# Designing a minibinder against a Serratia OsmC family protein

The only tyrosine in our target sequence, from a Serratia OsmC family protein, sits on a helix beside an exposed β-strand. That helix and strand frame the site for a 78-residue minibinder.

The target sequence is: MHGPGRGTIPDELLVSAAGSCFLMSLTYILQNTDIEVIKVQINSVGKFEVSDTGIRFRELEHVADITLEKPLDNQNEAIADIIEKADERCMVSHTLPPTVKTSVIPRILIHGK

The starting binder is: NREVTFNATVDNPRELAPAPDPDDPEPGHFRLTVRITELPDGSLQIEMRKEFTPANGDPPYVTLVMTGTATRTDDDPQ

Modelled complex:
């Protein structure tokens, strides 16, 4: 990309595609459970190395906030299983090269607390 | 260096009909509609709507609605 400001939108679109892919996968898995989910939220952060020779995608982290109506027995383990299934189904997670360090951090919130 | 943050939300996901079960898929097709708006501060507002249209002629239904924003921060090498 040449000139200031040009080509900056692809980076935003790339991270948005990754985050939305994971959010859609996570939402689908949760919808197919009997868990009473009030809200699913993602915060995805992509870090890029900028140099004279170009821009390289280096890190991707998803923080997933899952708001439940009521606490679950063993909710950390149950949510961890759901996150694993969502990651397996997310095509973007499996498309990124291994040079991109990826991680997912789930957080469980209880409605009204 | 450059950091991009994307935030997005699905409210009350159980109020929408779930997508067809991938382990027993219903014939049909999905349509994803994406609206992207660049805001004055340079961030992106992103709205997504996913619909499934069954092959059997039943009417399409919404399986997901998502809204989000993306922002970019460059390091300032003072």
């Amino acid at each position: 990309m040449h000139g200031p400001g040009r080509g900056t939108i692809p980076d935003e679109l790339l991270v948005s595609a990754a985050g939305s892919c994971f959010l859609m996968s996570l939402t689908y898995i949760l919808q197919n459970t009997d868990i009473e989910v009030i809200k699913v939220q993602i915060n995805s952060v992509g870090k890029f190395e900028v140099s004279d020779t170009g821009i390289r995608f280096r890190e991707l982290e998803h923080v997933a906030d899952i708001t439940l109506e009521k606490p679950l027995d063993n909710q950390n383990e149950a949510i961890a299983d759901i996150i694993e299934k969502a990651d397996e189904r997310c095509m973007v997670s499996h498309t990124l090269p291994p040079t991109v360090k990826t991680s997912v951090i789930p957080r469980i919130l209880i409605h009204g607390k | 260096n450059r950091e991009v943050t994307f935030n997005a939300t699905v409210d009350n996901p159980r109020e929408l009909a779930p997508a067809p079960d991938p382990d027993d898929p219903e014939p049909g097709h999905f349509r994803l509609t994406v609206r992207i708006t660049e805001l004055p501060d340079g961030s992106l507002q992103i709205e997504m709507r996913k619909e499934f249209t069954p092959a059997n002629g039943d009417p399409p239904y919404v399986t997901l609605v998502m809204t989000g924003t993306a922002t970019r921060t460059d390091d300032d090498p003072q």

The binder's first strand runs antiparallel to the target's, making backbone hydrogen bonds from target Phe48 to Ile38. A proline-rich loop then passes the tyrosine, Tyr28, while later strands rest against the helical surface. Every structure and binding outcome here is computed by evaluating modelled interfaces, and none is measured. Each trial alters the incumbent, the best design so far, and is compared with it.

Trial 1. The variant changing aspartate 21 to glutamate and arginine 72 to asparagine looks like a worse binder than the incumbent in the predictions. Loop position 21 only grazes the target either way. On the fourth strand, Asn72 adds hydrogen bonds to target Asp11 and Glu12, but binder Arg2 loses its packing against Asp11 and Phe48. Both changes together may suit this acidic patch less well, since a positive charge is gone.

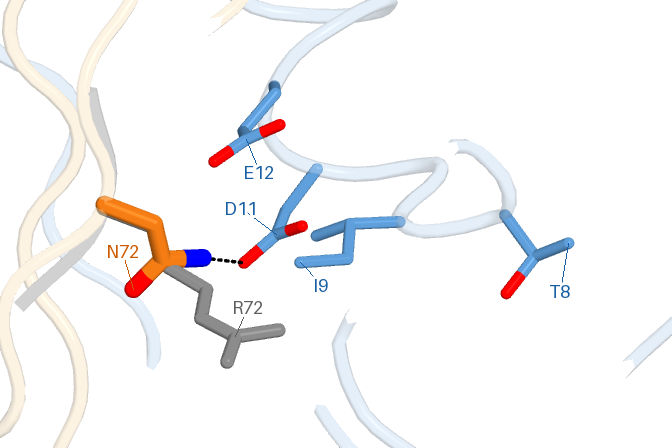
Binder arginine 72 to asparagine near target Asp11 and Glu12, with the old side chain gray, the new one orange and target residues blue. In every panel, a dashed line is a polar contact in that particular model; the text counts only contacts that most of the models share.

Trial 2. Taken together, proline 18 to phenylalanine and proline 22 to histidine may well leave a much weaker binder, the modelling suggests. In the incumbent's loop, Pro18 brushes target Gln31 and Asn32, and Pro22 lies against Tyr28. The variant cannot be placed reliably, so its contacts are unknown. Prolines restrict the backbone, and losing both could loosen the loop.

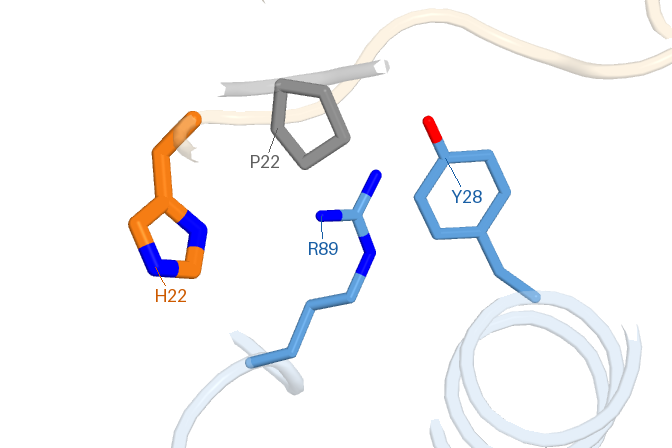
Binder proline 22 to histidine, with target Tyr28 and Arg89.

Trial 3. Introduce arginine 14 to leucine and methionine 66 to leucine, and what you get is a predicted decline in binding. Leu14 still touches target Glu36 but cannot make the loop arginine's hydrogen bonds to the backbone of Thr33 and Ile35. On the fourth strand, Leu66 keeps methionine's contacts with target Ser20 and Leu23. The lost hydrogen bonds are the visible cost, though either change could be responsible.

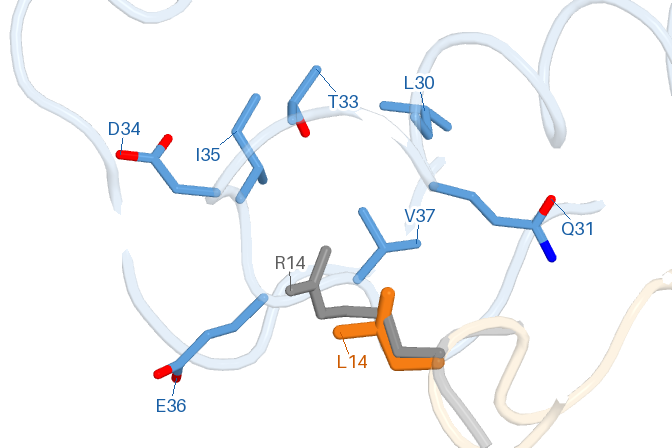
Binder arginine 14 to leucine, beside target Thr33, Ile35 and Glu36.

Trial 4. With threonine 9 to isoleucine and proline 22 to alanine, predicted binding weakens. Ile9, on the first strand, meets target Lys39 and Gln41 as threonine does, but offers these polar neighbours only hydrocarbon. Ala22 scarcely reaches target Tyr28, and binder Arg2 packs less against Asp11. A proline ring sits well against an aromatic one, so losing that contact plausibly contributes.

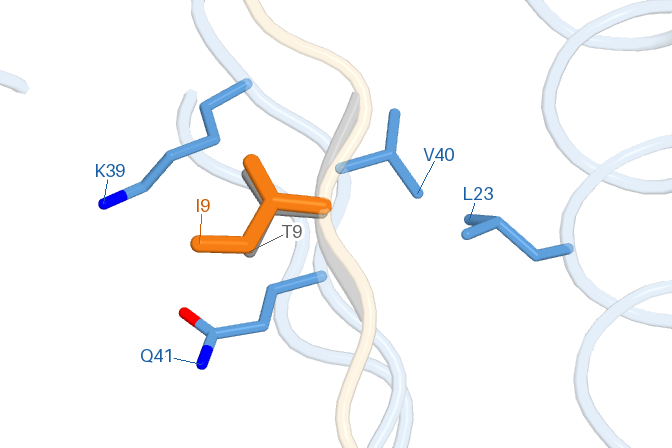
Binder threonine 9 to isoleucine, with target Lys39 and Gln41.

Trial 5. Alanine 8 to lysine with proline 22 to arginine appears to impair modelled binding severely. In the incumbent, Ala8 pairs with the backbone of target Ile42 and Pro22 contacts Tyr28; the variant finds no dependable position. Lysine may fit badly near the hydrophobic target residues Leu23 and Ile42, but its effect cannot be separated from the proline's loss.

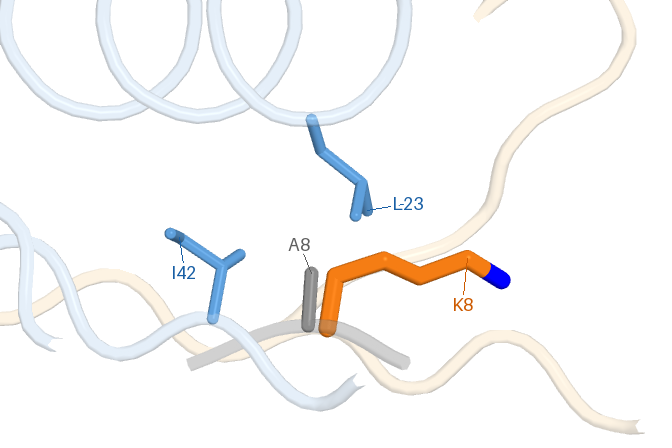
Binder alanine 8 to lysine, with target Leu23 and Ile42.

Trial 6. The arginine 14 to asparagine variant looks like a better binder than the incumbent, as computed. Arginine's contacts with target Thr33, Ile35 and Glu36 give way to a hydrogen bond to the backbone of Val37. A short amide may secure this end of the strand pairing with less flexibility to lose, and the leucine tried earlier has no such polar group. Asn14 is carried forward.

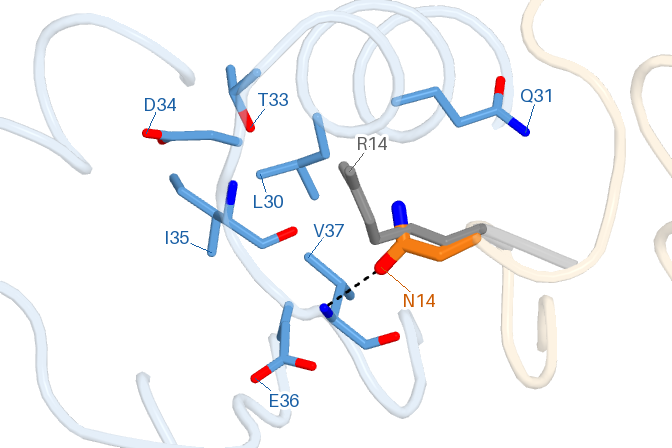
Binder arginine 14 to asparagine, beside target Thr33, Ile35, Glu36 and Val37.

Trial 7. Taken alone, proline 13 to aspartate may well make binding far weaker, according to the prediction. Pro13 starts its contact with the target just past the paired strand, touching Val37 while its backbone hydrogen-bonds to Gln31. With aspartate, no trustworthy binding arrangement emerges. A charge probably suits this partly hydrophobic spot poorly, and the loop loses a rigid residue.

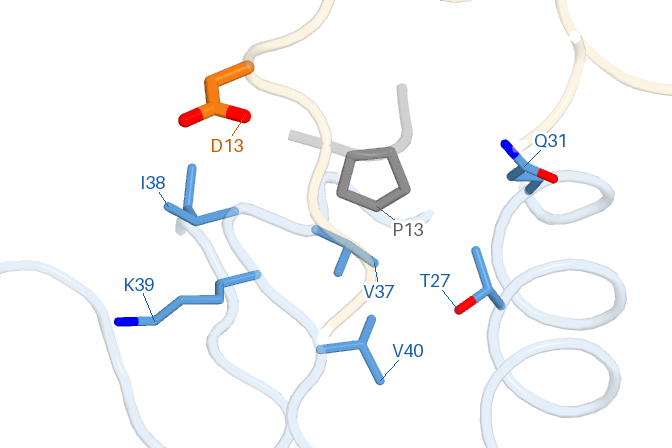
Binder proline 13 to aspartate near target Gln31 and Val37, with the variant laid onto the earlier design's pose.

Trial 8. Introduce asparagine 1 to leucine and the result is a drop in expected binding. At the tip of the first strand, Asn1 hydrogen-bonds to the backbone of target Val50. Leucine instead leans on Glu49, and binder Arg2 loses its packing with Phe48. A polar side chain seems to help fasten this end too.

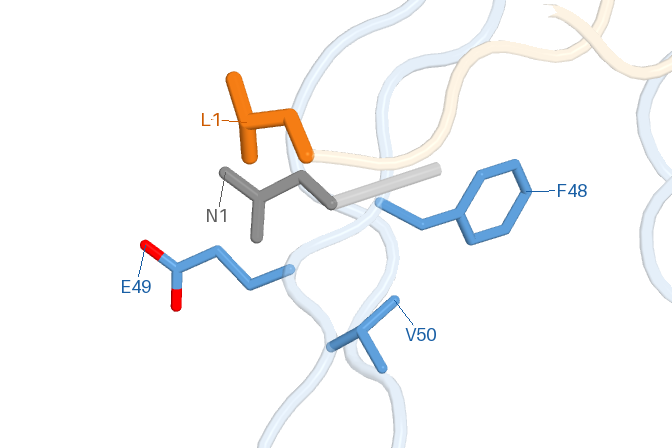
Binder asparagine 1 to leucine, with target Phe48, Glu49 and Val50.

Trial 9. With valine 4 to glutamate, modelled binding weakens. Val4 sits on the first strand among target Asp11, Glu12, Val15 and Phe48. Glutamate keeps those neighbours and the backbone bond to Gly46, but brings its negative charge close to both acids. Repulsion is the likely cost, and nearby packing by binder Arg2, Leu44 and Arg72 also thins.

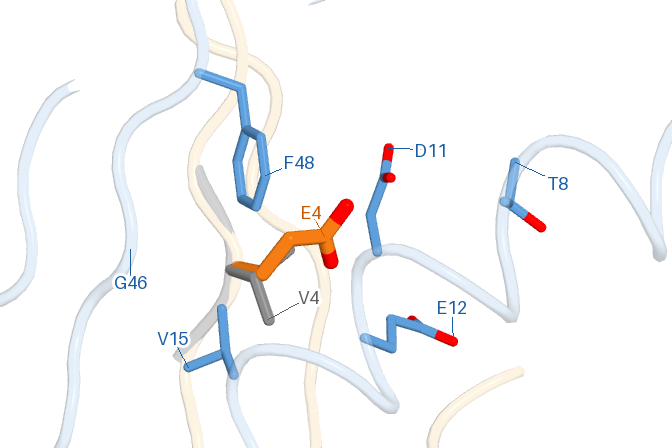
Binder valine 4 to glutamate, among target Asp11, Glu12, Val15 and Phe48.

Trial 10. Phenylalanine 6 to threonine appears to impair binding in the model. From the middle of the first strand, Phe6 spans target Val15, Ser16, Gly19, Ser20, Ile42 and Ser44. Threonine keeps the backbone bond to Ser44 but reaches only Val15 and Ser16. The target's glycine and serines leave room for a ring, and threonine presumably leaves that space unfilled.

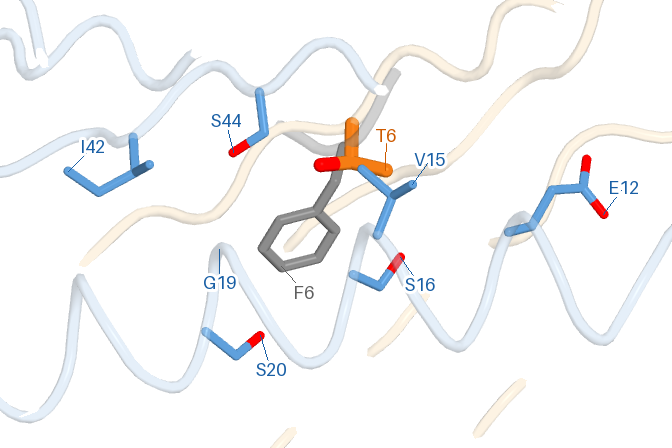
Binder phenylalanine 6 to threonine, with target Val15, Ser16, Gly19, Ser20 and Ile42.

Trial 11. The variant with glycine 42 to tyrosine and isoleucine 46 to asparagine is predicted to be a far worse binder than the incumbent. These third-strand residues only skim target Glu12 and Ser16, respectively. Tyr42 makes no lasting contact, and Asn46 grazes Ser16 and Ser20. The contacts do not explain so large a loss; the binder's own fold may be disturbed.

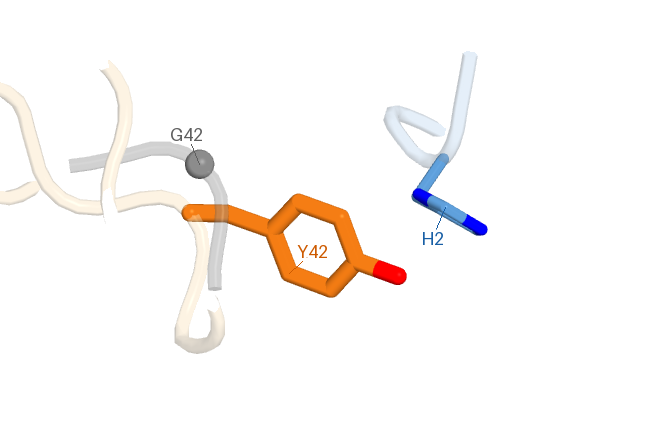
Binder glycine 42 to tyrosine, with target His2.

Trial 12. Together, valine 4 to lysine and methionine 48 to threonine may well bind much less tightly, the calculations indicate. Lys4 keeps valine's contacts, including target Asp11 and Glu12, and binder Arg72 gains a salt bridge to Glu12. On the third strand, however, Thr48 loses methionine's hold on target Ser20 and Met24, and packing by binder Arg2 and Leu44 is reduced. Complementary charges apparently cannot rescue this combination.

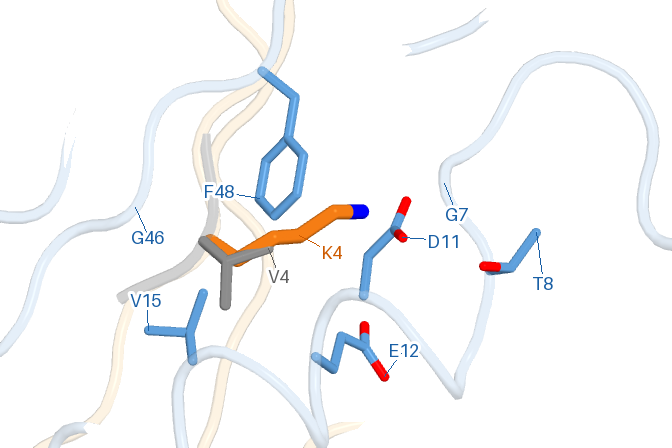
Binder valine 4 to lysine, among target Asp11, Glu12, Val15 and Phe48.

Trial 13. Introduce arginine 2 to lysine and you get a decline in computed binding. Arg2 forms a salt bridge with target Asp11 and lies against Phe48, whereas lysine retains only the backbone bond to Phe48. Farther away, binder Pro22 slips off Tyr28. The charge is unchanged, so arginine's reach and flat guanidinium group probably matter.

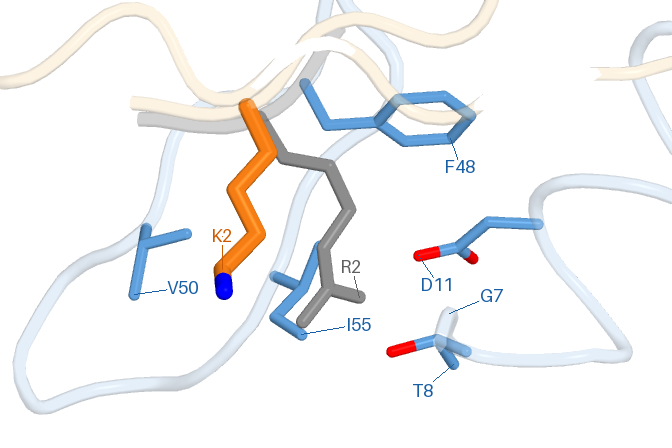
Binder arginine 2 to lysine, with target Asp11 and Phe48.

Trial 14. With methionine 48 to asparagine, predicted binding weakens sharply. Asparagine gains a hydrogen bond to target Ser20 but gives up methionine's packing against Ser20 and Met24. The position seems to need a long, nonpolar side chain. That also fits the threonine in trial 12, which could account for much of that loss.

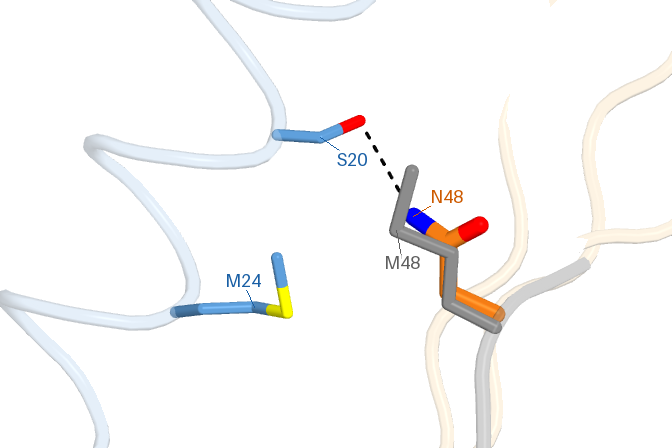
Binder methionine 48 to asparagine, with target Ser20 and Met24.

Trial 15. Glutamate 3 to arginine with alanine 8 to glycine appears to improve predicted binding. On the first strand, Arg3 touches target Val45 just as glutamate does, and Gly8 preserves the backbone bond to Ile42. The only other difference is that binder Leu44 loses contact with target Leu13. The contacts do not explain the gain, and neither change can claim it alone. Both are carried forward.

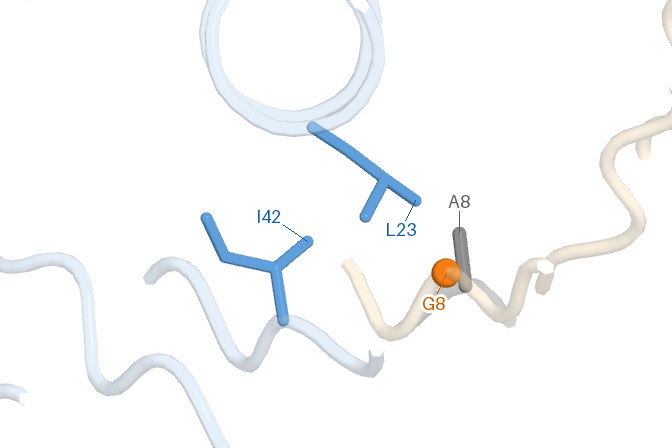
Binder alanine 8 to glycine, with target Leu23 and Ile42.

Trial 16. The proline 13 to lysine variant looks, in the model, like a much worse binder than the incumbent. Lysine loses proline's contacts with target Gln31 and Val37 and merely brushes Ile38. Binder Asn14 loses its bond to Val37 and Pro18 leaves Gln31, despite new contacts farther along the loop. With either charge now costly here, proline's compact, rigid ring seems to be what positions this stretch.

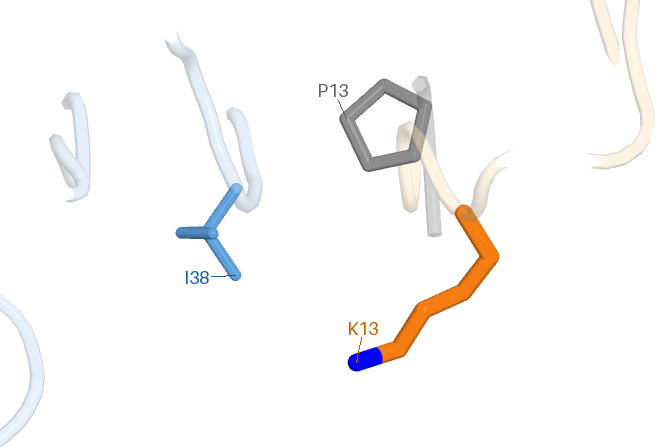
Binder proline 13 to lysine near target Ile38, with the old binder laid onto the new pose.

Trial 17. As a pair, arginine 2 to phenylalanine and asparagine 7 to tryptophan may well weaken binding greatly, going by the prediction. Phe2 touches target Asp11, Phe48, Val50 and Ile55 but cannot form the salt bridge. Trp7 rests against target Asn43 in place of a hydrogen bond to it. Added aromatic bulk on the first strand apparently does not repay the lost polar pairings, though each change's share is unknown.

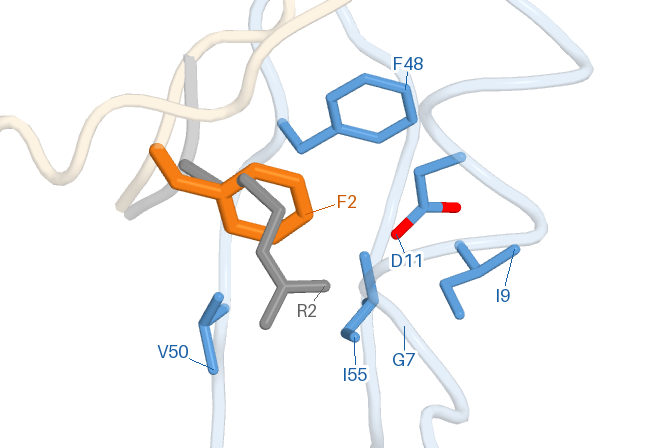
Binder arginine 2 to phenylalanine, with target Asp11, Phe48, Val50 and Ile55.

Trial 18. Introduce leucine 64 to phenylalanine and what you get is an improvement in predicted binding. In the incumbent, this fourth-strand leucine contacts only target Met24. Phenylalanine extends across Leu23, Met24 and Thr27, and binder Lys50 now meets Met24 as well. The broader ring probably covers this largely hydrophobic helix face more fully. Phe64 is carried forward.

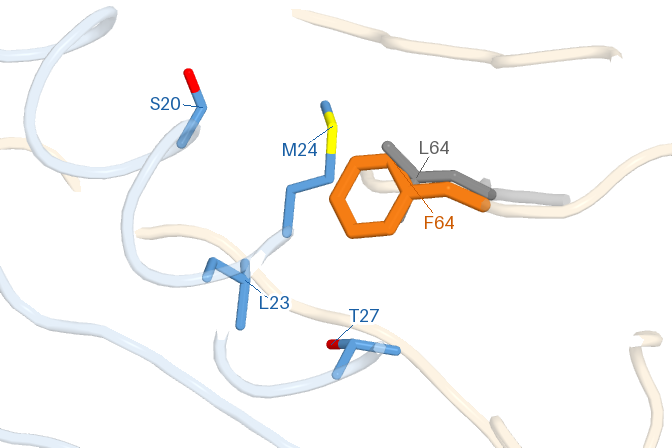
Binder leucine 64 to phenylalanine, with target Leu23, Met24 and Thr27.

Trial 19. With isoleucine 36 to threonine and leucine 44 to methionine, computed binding holds about steady. On the second strand, Thr36 loses isoleucine's faint contact with target Leu13. On the third, Met44 trades target Glu12 for Thr8, while binder Arg72 loses its hydrogen bond to Thr8. This edge may be tolerant, or the effects may cancel. The incumbent stays.

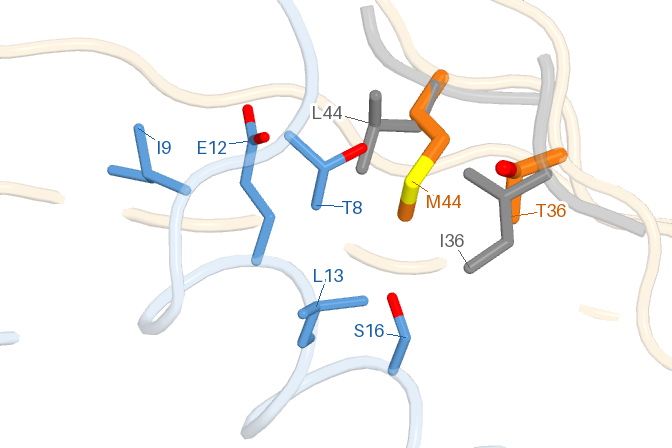
Binder leucine 44 to methionine and isoleucine 36 to threonine, with target Thr8, Glu12 and Leu13.

The best design overall comes from trial 18 and carries glutamate 3 to arginine, alanine 8 to glycine, arginine 14 to asparagine and leucine 64 to phenylalanine. It is predicted to bind far better than the start, with a confidently modelled interface.

Its sequence is: NRRVTFNGTVDNPNELAPAPDPDDPEPGHFRLTVRITELPDGSLQIEMRKEFTPANGDPPYVTFVMTGTATRTDDDPQ

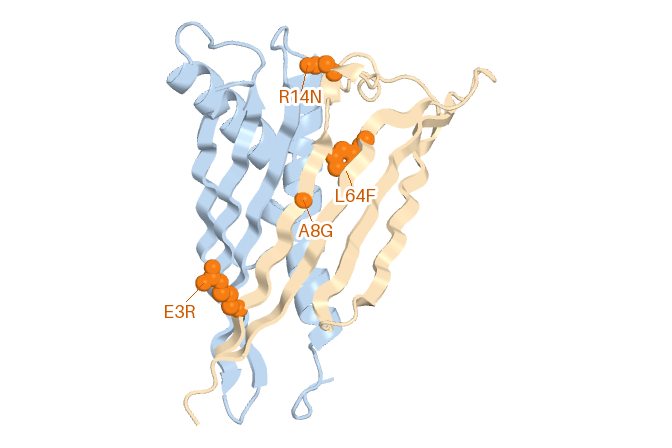
The whole final complex, with the target pale blue, the binder pale orange and side chains that differ from the start as orange spheres.

For this target, the predictions favor a binder strand paired along Ile38 to Phe48 and fastened at both ends by polar side chains. At one end, binder Asn1 bonds to the backbone of target Val50 and Arg2 bridges to Asp11. At the other, Pro13 appears to position the loop and Asn14 bonds to the backbone of target Val37.

Against the helical surface, they favor well-fitted nonpolar groups: valine at binder position 4, phenylalanine at 6 over target Gly19, methionine at 48 beside Ser20 and Met24, and phenylalanine at 64 across Leu23, Met24 and Thr27. Arg3 and Gly8 are supported only as a pair. Pro22 beside target Tyr28 seems worth keeping, although it is only ever replaced alongside another change.

The predictions argue against a negative charge at binder position 4, either charge at 13, a small replacement for Phe6, a short polar residue at 48, and even the mild swap of Arg2 for lysine.